The surface that this binder covers on UPF0246 protein VS_0505 is a patchwork of loops, helices and strands, rich in lysines and dotted with aromatic rings and exposed backbone groups. The binder is a helical miniprotein of 91 residues. Every structure and binding effect described here is a model's prediction, not an experimental finding.

The target sequence: MLVVVSPAKTLDYESPLATERFSQPEFVEHSAELIEVCRKLTPADVSALMKVSDKIAGLNVARFEQWSETFTQENARQAILAFKGDVYTGLDAETLSDDDFDYAQNHLRMLSGLYGLLKPLDLMQPYRLEMGTRLANERGTNLYQFWGNIITDKLNEALNAQGDNVLINLASNEYFKAVKPKSLDGQIITPVFKDCKNGQYKVISFYAKKARGMMARYIIENKIDSVEALTRFDTAGYYFVEEESNAKELVFKREEQN

The starting binder: MSIEEELIELLEDLIEDLLTYPKKELDDIAKEAIKHIEKLAKKYLGPNAKEATEDGKAEVKFQFEKVLKVAKENAPKKVYDERLSLFKFFF

Folding the sequences together gives this model.
């Protein structure tokens, strides 16, 4: 089965690398086109467009200027090791084995506004460009129009190459909107993670993001190849709730955390 | 992650929840997020904060202001008032 996750806004280019193995991103020419659009933006434009502080806008202007079509270990880092945040805390890539990295390279995909779709070991230069950004470009008025069918077609290639037709959606709605479900050659399964507060079970974003990362790790470590095996996930006190689940959504719950 | 980075991520996650849920469901969700935000804000903005930089404080302030704007428009008055109280305590 194939797994999709969101990127992170926070990046880590300082920590020691868990692996020196890497691959090249597949959509460099598309990324370069977006970089040329972004290089025309002033810091004020970036601040308004991406709703970031002037400091972060300036950082990203510098990142767009430094970006190069040549990816090396000096200017880039494997995407799974570069993304930092709750999803990637739950994934804990620094403790994956070489076999786990091999499995992840075939079965995990990271959505990106700038790169489209990344494999875990793809070298990635630092950036901020969220998929939902309304960046006018030569293909449309936003990034969903820019990427069009490109991301979905690439996902279909990976699904067809594996001989299965199951996509596990662990991405946010903002990022998964770049995938066209009617054009996908597979079944989409969305795990839903609910936490208990005052006797009520709700999706709480920062808990759910970490749980998505832990689910991705569970799939990689155990080489999960069926929906039934996915329902045995029990990391951090989560348990499967069949009564609230269906063919498209798998509901997991855990009791109130102290 | 640094305390600054964790705090910013929690503030952004709260914005997402404020925009996602109906007003009647926000009280419990916001209270949970507020507990974690307050804990980290005391560490980063408090008198004994060792990791705080002026640039980092300005960035955290920016994110708090963003939360206040979204909460004023989308959340119950109680949730907004709790956000405003935290902002005034630190800024």
């Amino acid at each position: 089965m194939l797994v999709v996750v969101s990127p992170a806004k926070t990046l880590d280019y300082e920590s020691p690398l868990a692996t020196e193995r890497f691959s090249q991103p597949e959509f460099v020419e598309h990324s370069a086109e977006l970089i040329e659009v972004c290089r025309k933006l002033t810091p004020a434009d970036v601040s308004a467009l991406m709703k970031v502080s002037d400091k972060i806008a300036g950082l990203n202007v510098a990142r767009f200027e430094q970006w190069s079509e040549t990816f090396t270990q000096e200017n880039a880092r494997q995407a799974i090791l570069a993304f930092k945040g709750d999803v990637y805390t739950g994934l804990d890539a620094e403790t994956l084995s070489d076999d786990d990295f091999d499995y992840a390279q075939n079965h995990l995909r990271m959505l990106s506004g700038l790169y489209g779709l990344l494999k875990p070991l793809d070298l990635m230069q630092p950036y901020r460009l969220e998929m939902g950004t309304r960046l006018a470009n030569e293909r449309g008025t936003n990034l969903y129009q820019f990427w069009g069918n490109i991301i979905t077609d690439k996902l279909n290639e990976a699904l067809n190459a594996q001989g299965d037709n199951v996509l596990i959606n662990l991405a946010s709605n903002e990022y998964f909107k770049a995938v066209k479900p009617k054009s996908l050659d597979g079944q989409i399964i969305t795990p839903v993670f609910k936490d208990c507060k005052n006797g009520q079970y709700k999706v709480i974003s920062f808990y759910a993001k970490k749980a998505r990362g832990m689910m991705a790790r569970y799939i990689i470590e155990n080489k999960i190849d069926s929906v039934e095996a996915l329902t045995r996930f029990d990391t951090a006190g989560y348990y499967f709730v069949e009564e609230e689940s269906n063919a498209k959504e798998l509901v997991f719950k855990r009791e109130e955390q102290n | 992650m640094s305390i600054e980075e964790e705090l910013i991520e929690l503030l952004e996650d709260l914005i997402e929840d404020l925009l996602t849920y109906p007003k009647k469901e926000l009280d419990d969700i916001a209270k949970e997020a507020i507990k974690h935000i307050e804990k980290l804000a005391k560490k980063y903005l408090g008198p004994n904060a060792k990791e705080a930089t002026e640039d980092g404080k300005a960035e955290v302030k920016f994110q708090f202001e963003k939360v206040l704007k979204v909460a004023k428009e989308n959340a119950p008055k109680k949730v907004y008032d709790e956000r405003l109280s935290l902002f005034k305590f630190f800024f």

Each mutant is made from the best design so far, called the incumbent, and compared with it. Mutations are always in the binder, and target residues are identified as such.

What happens when Met1Trp and Gly56Trp add two bulky rings? The pair is predicted to diminish binding. At the start of the chain, Met1 rests against target Lys84 and Gly85, while Gly56 in helix 3 only grazes target Lys55. Tryptophan may be too large for either spot, but the mutant cannot be placed reliably on the target, so its contacts are unknown.

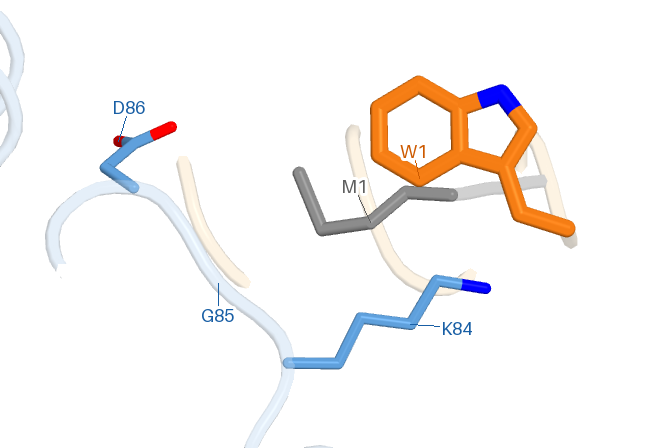
Met1Trp, overlaid on the earlier pose near target Lys84, Gly85 and Asp86, with the old side chain gray, the new one orange and target residues blue. Only one of the repeated predictions is pictured each time, with dashes for its possible hydrogen bonds; only those that persist from model to model count as bonds in the text.

How does the binder respond to Asp13Phe with Asp28Asn? This mutant scores below the incumbent. Asp13 in helix 1 lies against target Ser205 and Phe206 and forms a salt bridge with target Lys209; Asp28 in helix 2 pairs with target Lys202. Neither replacement carries the charge for such a bridge, and phenylalanine may crowd its site, though no dependable model of the complex confirms this.

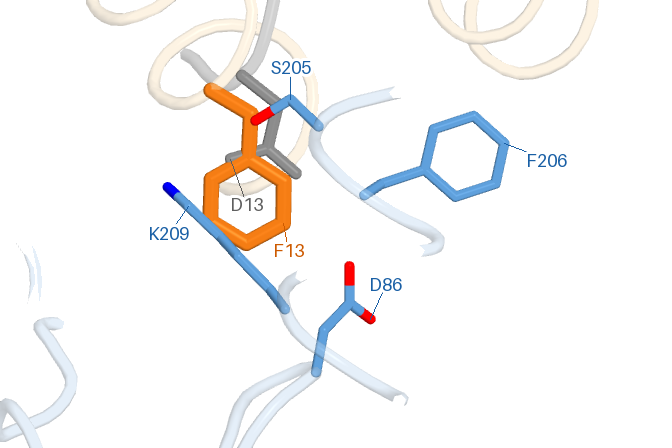
Asp13Phe beside target Asp86, Ser205, Phe206 and Lys209.

What about Ala33Glu together with Asp55Gly? The calculation disfavors them. Ala33 in helix 2 brushes target Phe206, and Asp55 in helix 3 leans on target Lys55. The mutant's position is uncertain, but a charge beside an aromatic ring could be costly, and glycine tends to loosen a helix.

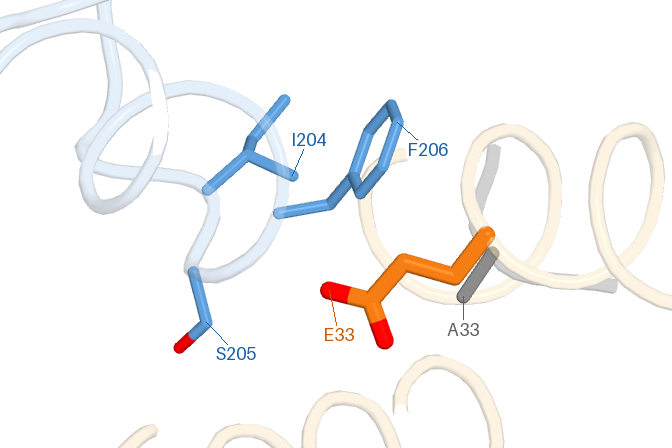
Ala33Glu near target Ile204, Ser205 and Phe206.

Does it pay to swap charges for hydrophobic groups, as in Glu9Val and Lys35Leu? The swap is predicted to be harmful. Glu9 in helix 1 touches target Gly85 and hydrogen-bonds to the backbone of target Asp86, despite their like charges. Lys35 in helix 2 has no lasting partner on the target. Valine's side chain cannot make that bond and suits helices poorly, but without a trustworthy bound structure the cause stays open.

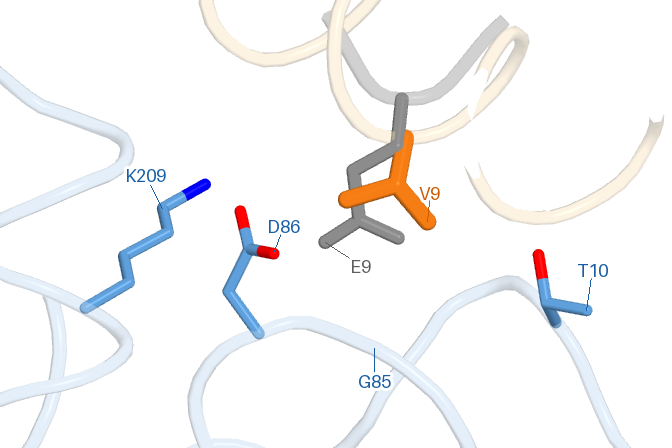
Glu9Val with target Thr10, Gly85, Asp86 and Lys209.

What follows from Asp13Ser and Asp27His? They are predicted to boost binding greatly, and both pass into a new incumbent. Ser13 still nestles against target Ser205 and Phe206, and it replaces the salt bridge to target Lys209 with a hydrogen bond. It also removes a negative charge close to target Asp86, which plausibly relieves repulsion.

Nearby, binder Glu16 gains a hydrogen bond to target Ser205, binder Asp17 trades its bond to that side chain for packing, and binder Ile29 meets target Ile204. Position 27 in helix 2 makes no steady contact before or after, so serine is the likelier contributor, although the two mutations are not tested apart.

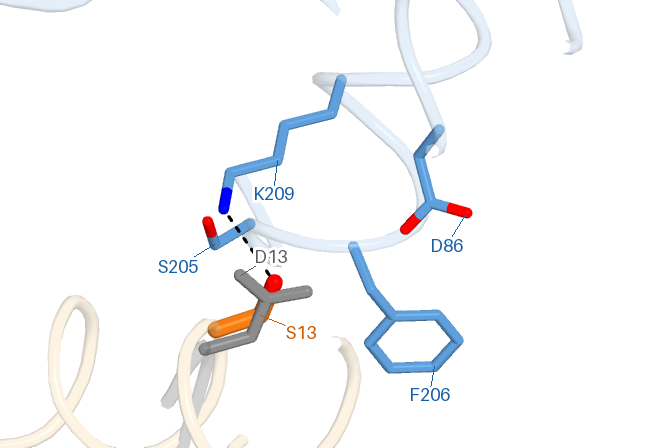
Asp13Ser among target Asp86, Ser205, Phe206 and Lys209.

How do Asp28Lys and Asp55Glu fare on this background? They score far below the incumbent. Asp28 now sits against target Lys197 and hydrogen-bonds to target Asn198, while Asp55 forms a salt bridge with target Lys55. No reliable arrangement emerges for the mutant. A lysine at 28 may be repelled by the target's own lysines, and the longer acid at 55 may fit less well.

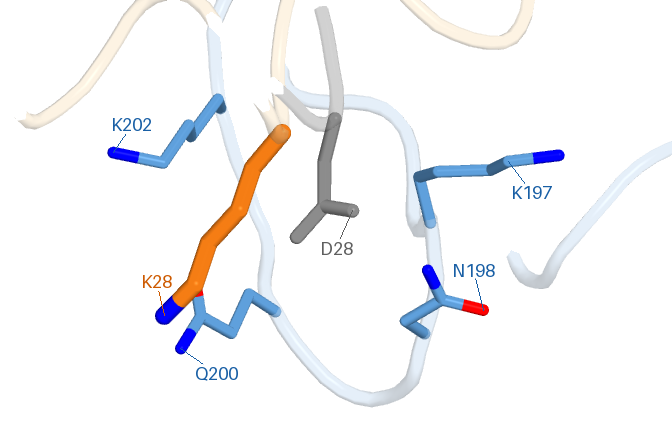
Asp28Lys, overlaid on the earlier pose, with target Lys197, Asn198, Gln200 and Lys202.

What is the effect of Glu4Leu in helix 1 and Ala41Arg in helix 2? It is predicted to be strongly deleterious. Neither original residue steadily touches the target, and the mutant's placement is unresolved, so the contacts do not explain this result.

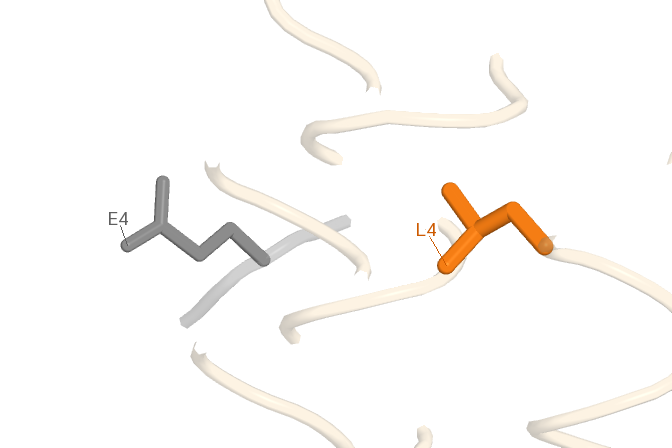
Glu4Leu, overlaid on the earlier pose, with no target residue near enough to draw.

And Ile3Ala in helix 1 with Phe87Lys in helix 4? This pair is disfavored by the calculation. Both positions lack stable target contacts before and after. Losing two large hydrophobic groups might weaken the binder's own packing, but the interface offers no explanation.

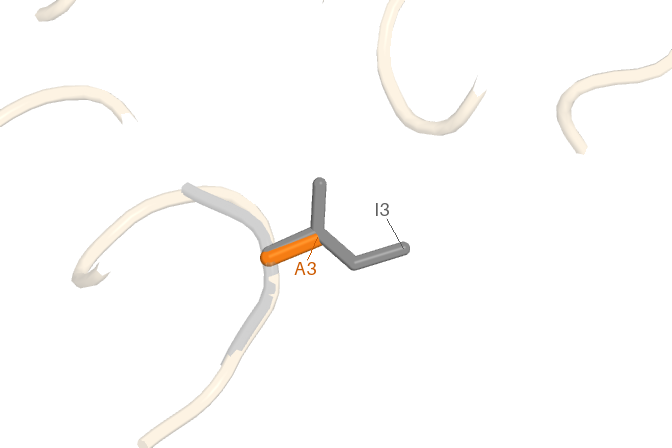
Ile3Ala, with no target residue within drawing range.

Where do Asp17Glu and Lys66Glu leave the design? They are predicted to diminish binding sharply. Asp17 in helix 1 hydrogen-bonds to the backbone of target Ser205, and Lys66 in helix 3 to that of target Lys51. The new contacts cannot be read with confidence, but such bonds demand the right reach and chemistry: glutamate may overshoot at 17, and it cannot replace lysine as a donor at 66.

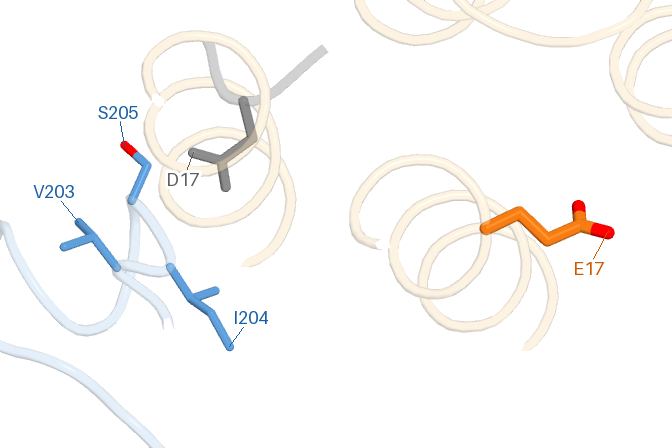
Asp17Glu, overlaid on the earlier pose, beside target Val203, Ile204 and Ser205.

What if two aromatic residues change, through Tyr21Leu and Phe62Arg? The calculation strongly disfavors the mutant. Tyr21, in a loop, hydrogen-bonds to the backbone of target Val203, and Phe62 in helix 3 lies across target Lys51, Val52 and Ser53. Leucine lacks the hydroxyl, and arginine brings positive charge toward a lysine. Either could matter, though the mutant's binding geometry is undetermined.

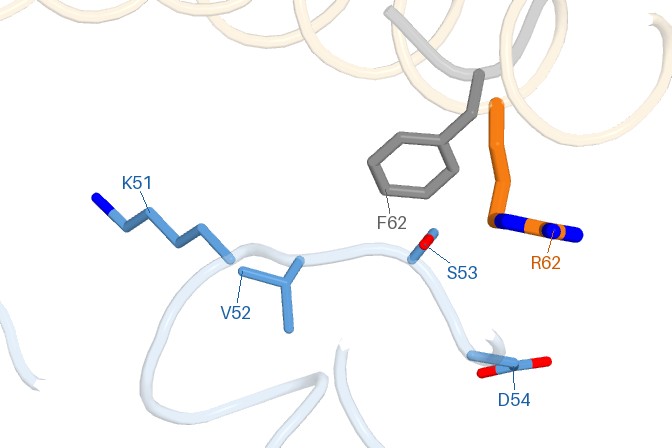
Phe62Arg with target Lys51, Val52, Ser53 and Asp54.

How does Tyr21Gln do alongside Asp17Val? The combination is predicted to be very harmful. Both original residues bond to the target backbone, at Val203 and Ser205 respectively, and the mutant has no well-defined placement. Valine has no polar side chain to offer, and glutamine, although polar, may lack tyrosine's reach and rigidity.

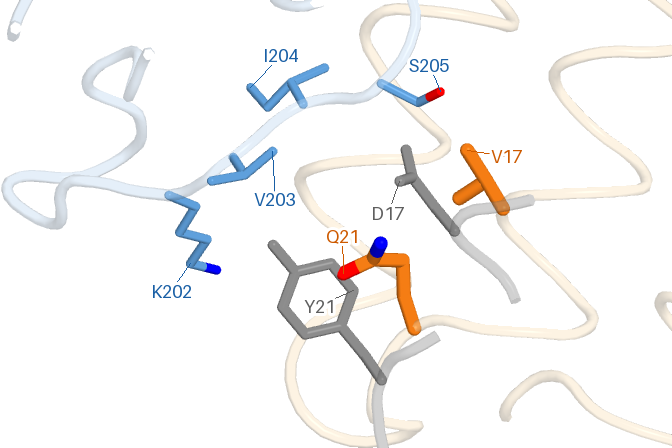
Asp17Val and Tyr21Gln along target Lys202, Val203, Ile204 and Ser205.

What comes of Met1Leu with Glu12Arg? This mutant scores far below the incumbent. Met1 contacts target Lys84 and Gly85, and Glu12 in helix 1 forms salt bridges with target Lys9 and Arg128. Turning that attraction into repulsion is the obvious suspect, but the modelled complex is unreliable and leucine may share the blame.

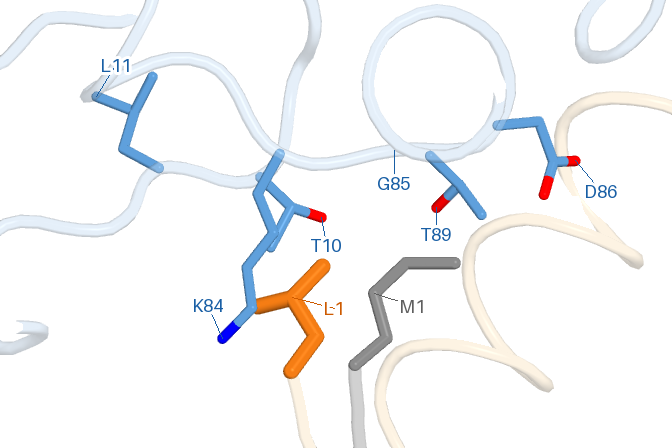
Met1Leu, overlaid on the earlier pose, near target Thr10, Lys84, Gly85 and Asp86.

What do Lys24Ser and Ala33Tyr, both in helix 2, bring? They are predicted to be beneficial, and the mutant becomes the incumbent. Where alanine touches only target Phe206, Tyr33 lies against target Ile204 and Phe206 and hydrogen-bonds to the backbone of target Ser205 and Phe206. Binder Ile29 and Glu32 give up their packing on target Ile204 and Lys197, respectively.

Tyrosine offers a ring for the hydrophobic side chains and a hydroxyl for the backbone, a combination the earlier glutamate lacks. That probably explains the gain, since position 24 has no steady target contact in either form, but a contribution from serine cannot be excluded.

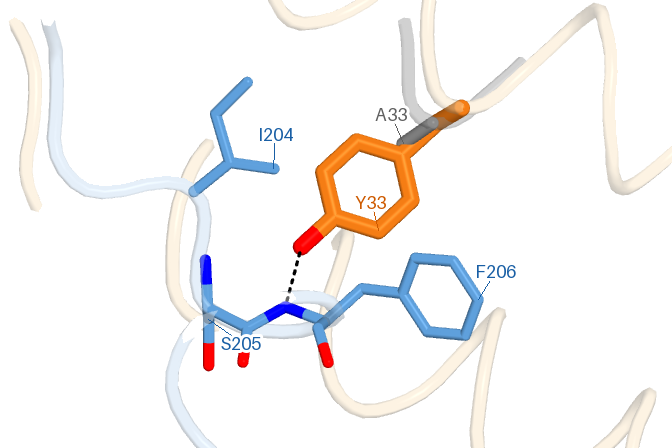
Ala33Tyr beside target Ile204, Ser205 and Phe206.

How does removing two acids, by Glu5Ala and Asp55Asn, play out? It is predicted to diminish binding. Glu5 in helix 1 rests on target Thr10 and pairs with target Lys84, whereas alanine hardly reaches the threonine. Asn55 only skims target Lys55 and Ile56, without the former salt bridge. Binder Tyr33 and Lys66 also lose their bonds to the backbone of target Ser205 and Lys51. New packing against target Lys202 and Lys55 apparently does not compensate.

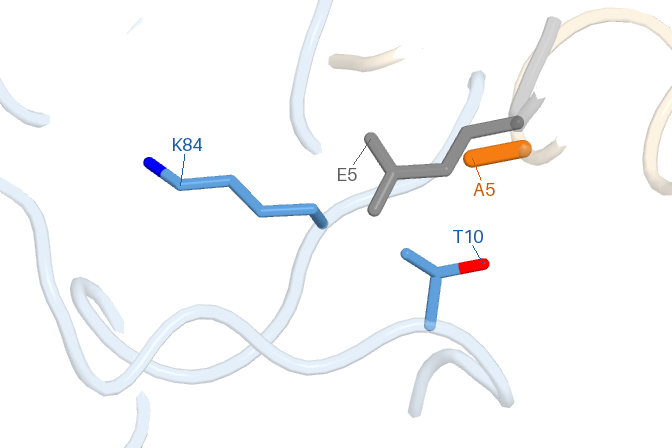
Glu5Ala with target Thr10 and Lys84.

What should we expect of Ser13Val and Glu25Tyr? The calculation disfavors them heavily. Ser13 hydrogen-bonds to target Lys209, and Glu25 in helix 2 holds target Lys202 through a salt bridge and a backbone hydrogen bond. Valine substitutes a branched hydrophobic group for serine's small polar one, and tyrosine removes the charge. Both are plausible costs, although the mutant yields no credible bound arrangement.

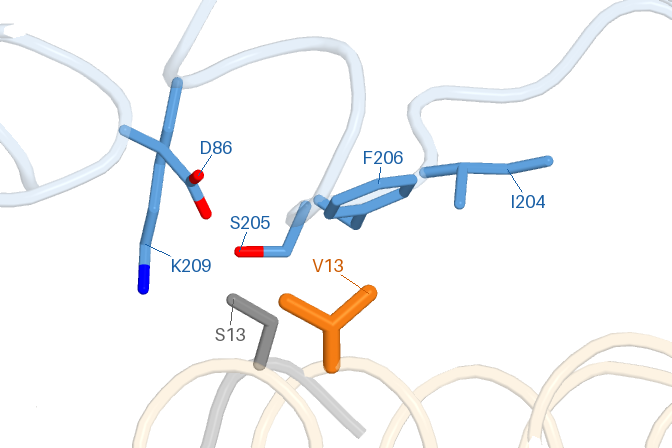
Ser13Val, overlaid on the earlier pose, near target Asp86, Ser205, Phe206 and Lys209.

What happens when Glu9Ala and Glu32Ser shorten two side chains? The change is predicted to be roughly neutral, and the incumbent stays. Ala9 gives up the backbone bond to target Asp86, but escapes its like charge and touches target Phe206. In helix 2, Ser32 loses a salt bridge to target Lys197 and a hydrogen bond to target Tyr207, settling against target Lys197 and Ile204 instead.

Other contacts shift in both directions, so gains and losses may cancel. The result also suggests that the missing backbone bond does not by itself explain the earlier Glu9Val mutant.

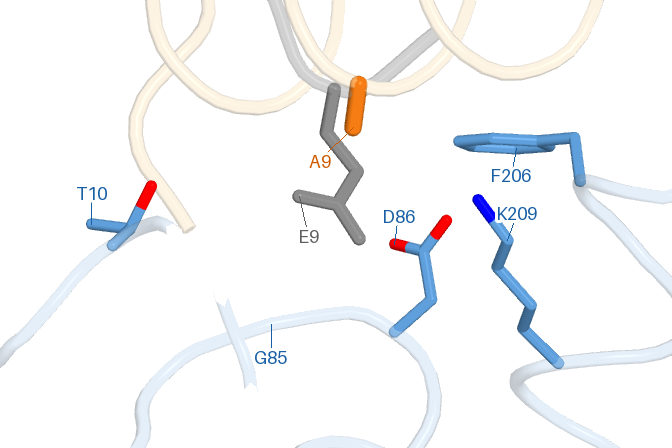
Glu9Ala with target Thr10, Gly85, Asp86, Phe206 and Lys209.

How do Ser13Ala and Glu16Leu, neighbors on helix 1, compare? They score below the incumbent. Ala13 keeps the packing against target Ser205 and Phe206 but loses the bond to target Lys209. Glu16 hydrogen-bonds to target Ser205 and pairs with target Lys209, whereas leucine makes only glancing contact with that serine. Depriving the lysine of these polar partners is a likely cause.

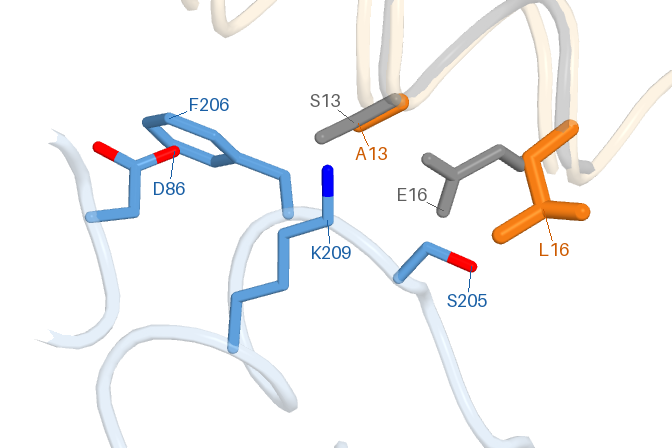
Ser13Ala and Glu16Leu near target Asp86, Ser205, Phe206 and Lys209.

The best design overall carries Asp13Ser, Lys24Ser, Asp27His and Ala33Tyr, and it scores far above the starting binder in predicted binding.

Its sequence: MSIEEELIELLESLIEDLLTYPKSELHDIAKEYIKHIEKLAKKYLGPNAKEATEDGKAEVKFQFEKVLKVAKENAPKKVYDERLSLFKFFF

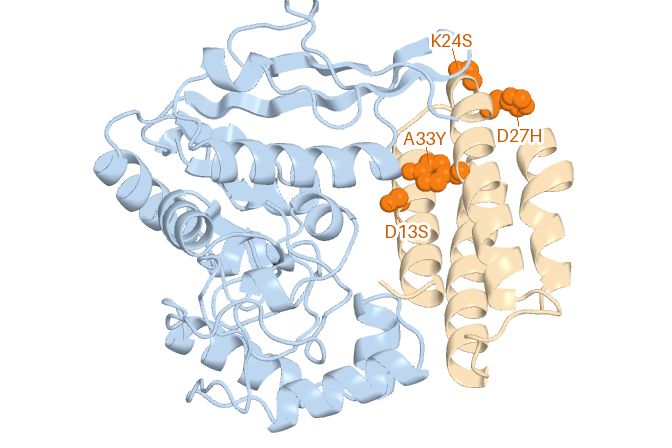
The whole final complex, with the target pale blue, the binder pale orange and the side chains that differ from the start as orange spheres.

Taken together, the predictions favor a binder that fits closely along the target stretch from Val203 to Lys209. They prefer a small, neutral hydrogen-bonding residue at binder position 13 and a tyrosine at 33 that can both pack and bond to backbone. They also favor keeping binder Asp17 and Tyr21 for their backbone bonds, and binder Phe62 and Lys66 against the loop around target Lys51.

Around these anchors, the predictions favor acids at binder positions 5, 12, 16, 25, 28 and 55, facing the target's lysines, while binder Glu9 and Glu32 appear replaceable together by small residues. The things to avoid are positive charges opposite those lysines, an acidic or hydrophobic residue at 13, and the assumption that positions outside the interface are free to change. Because every mutant carries two mutations, each preference at a single position remains an inference.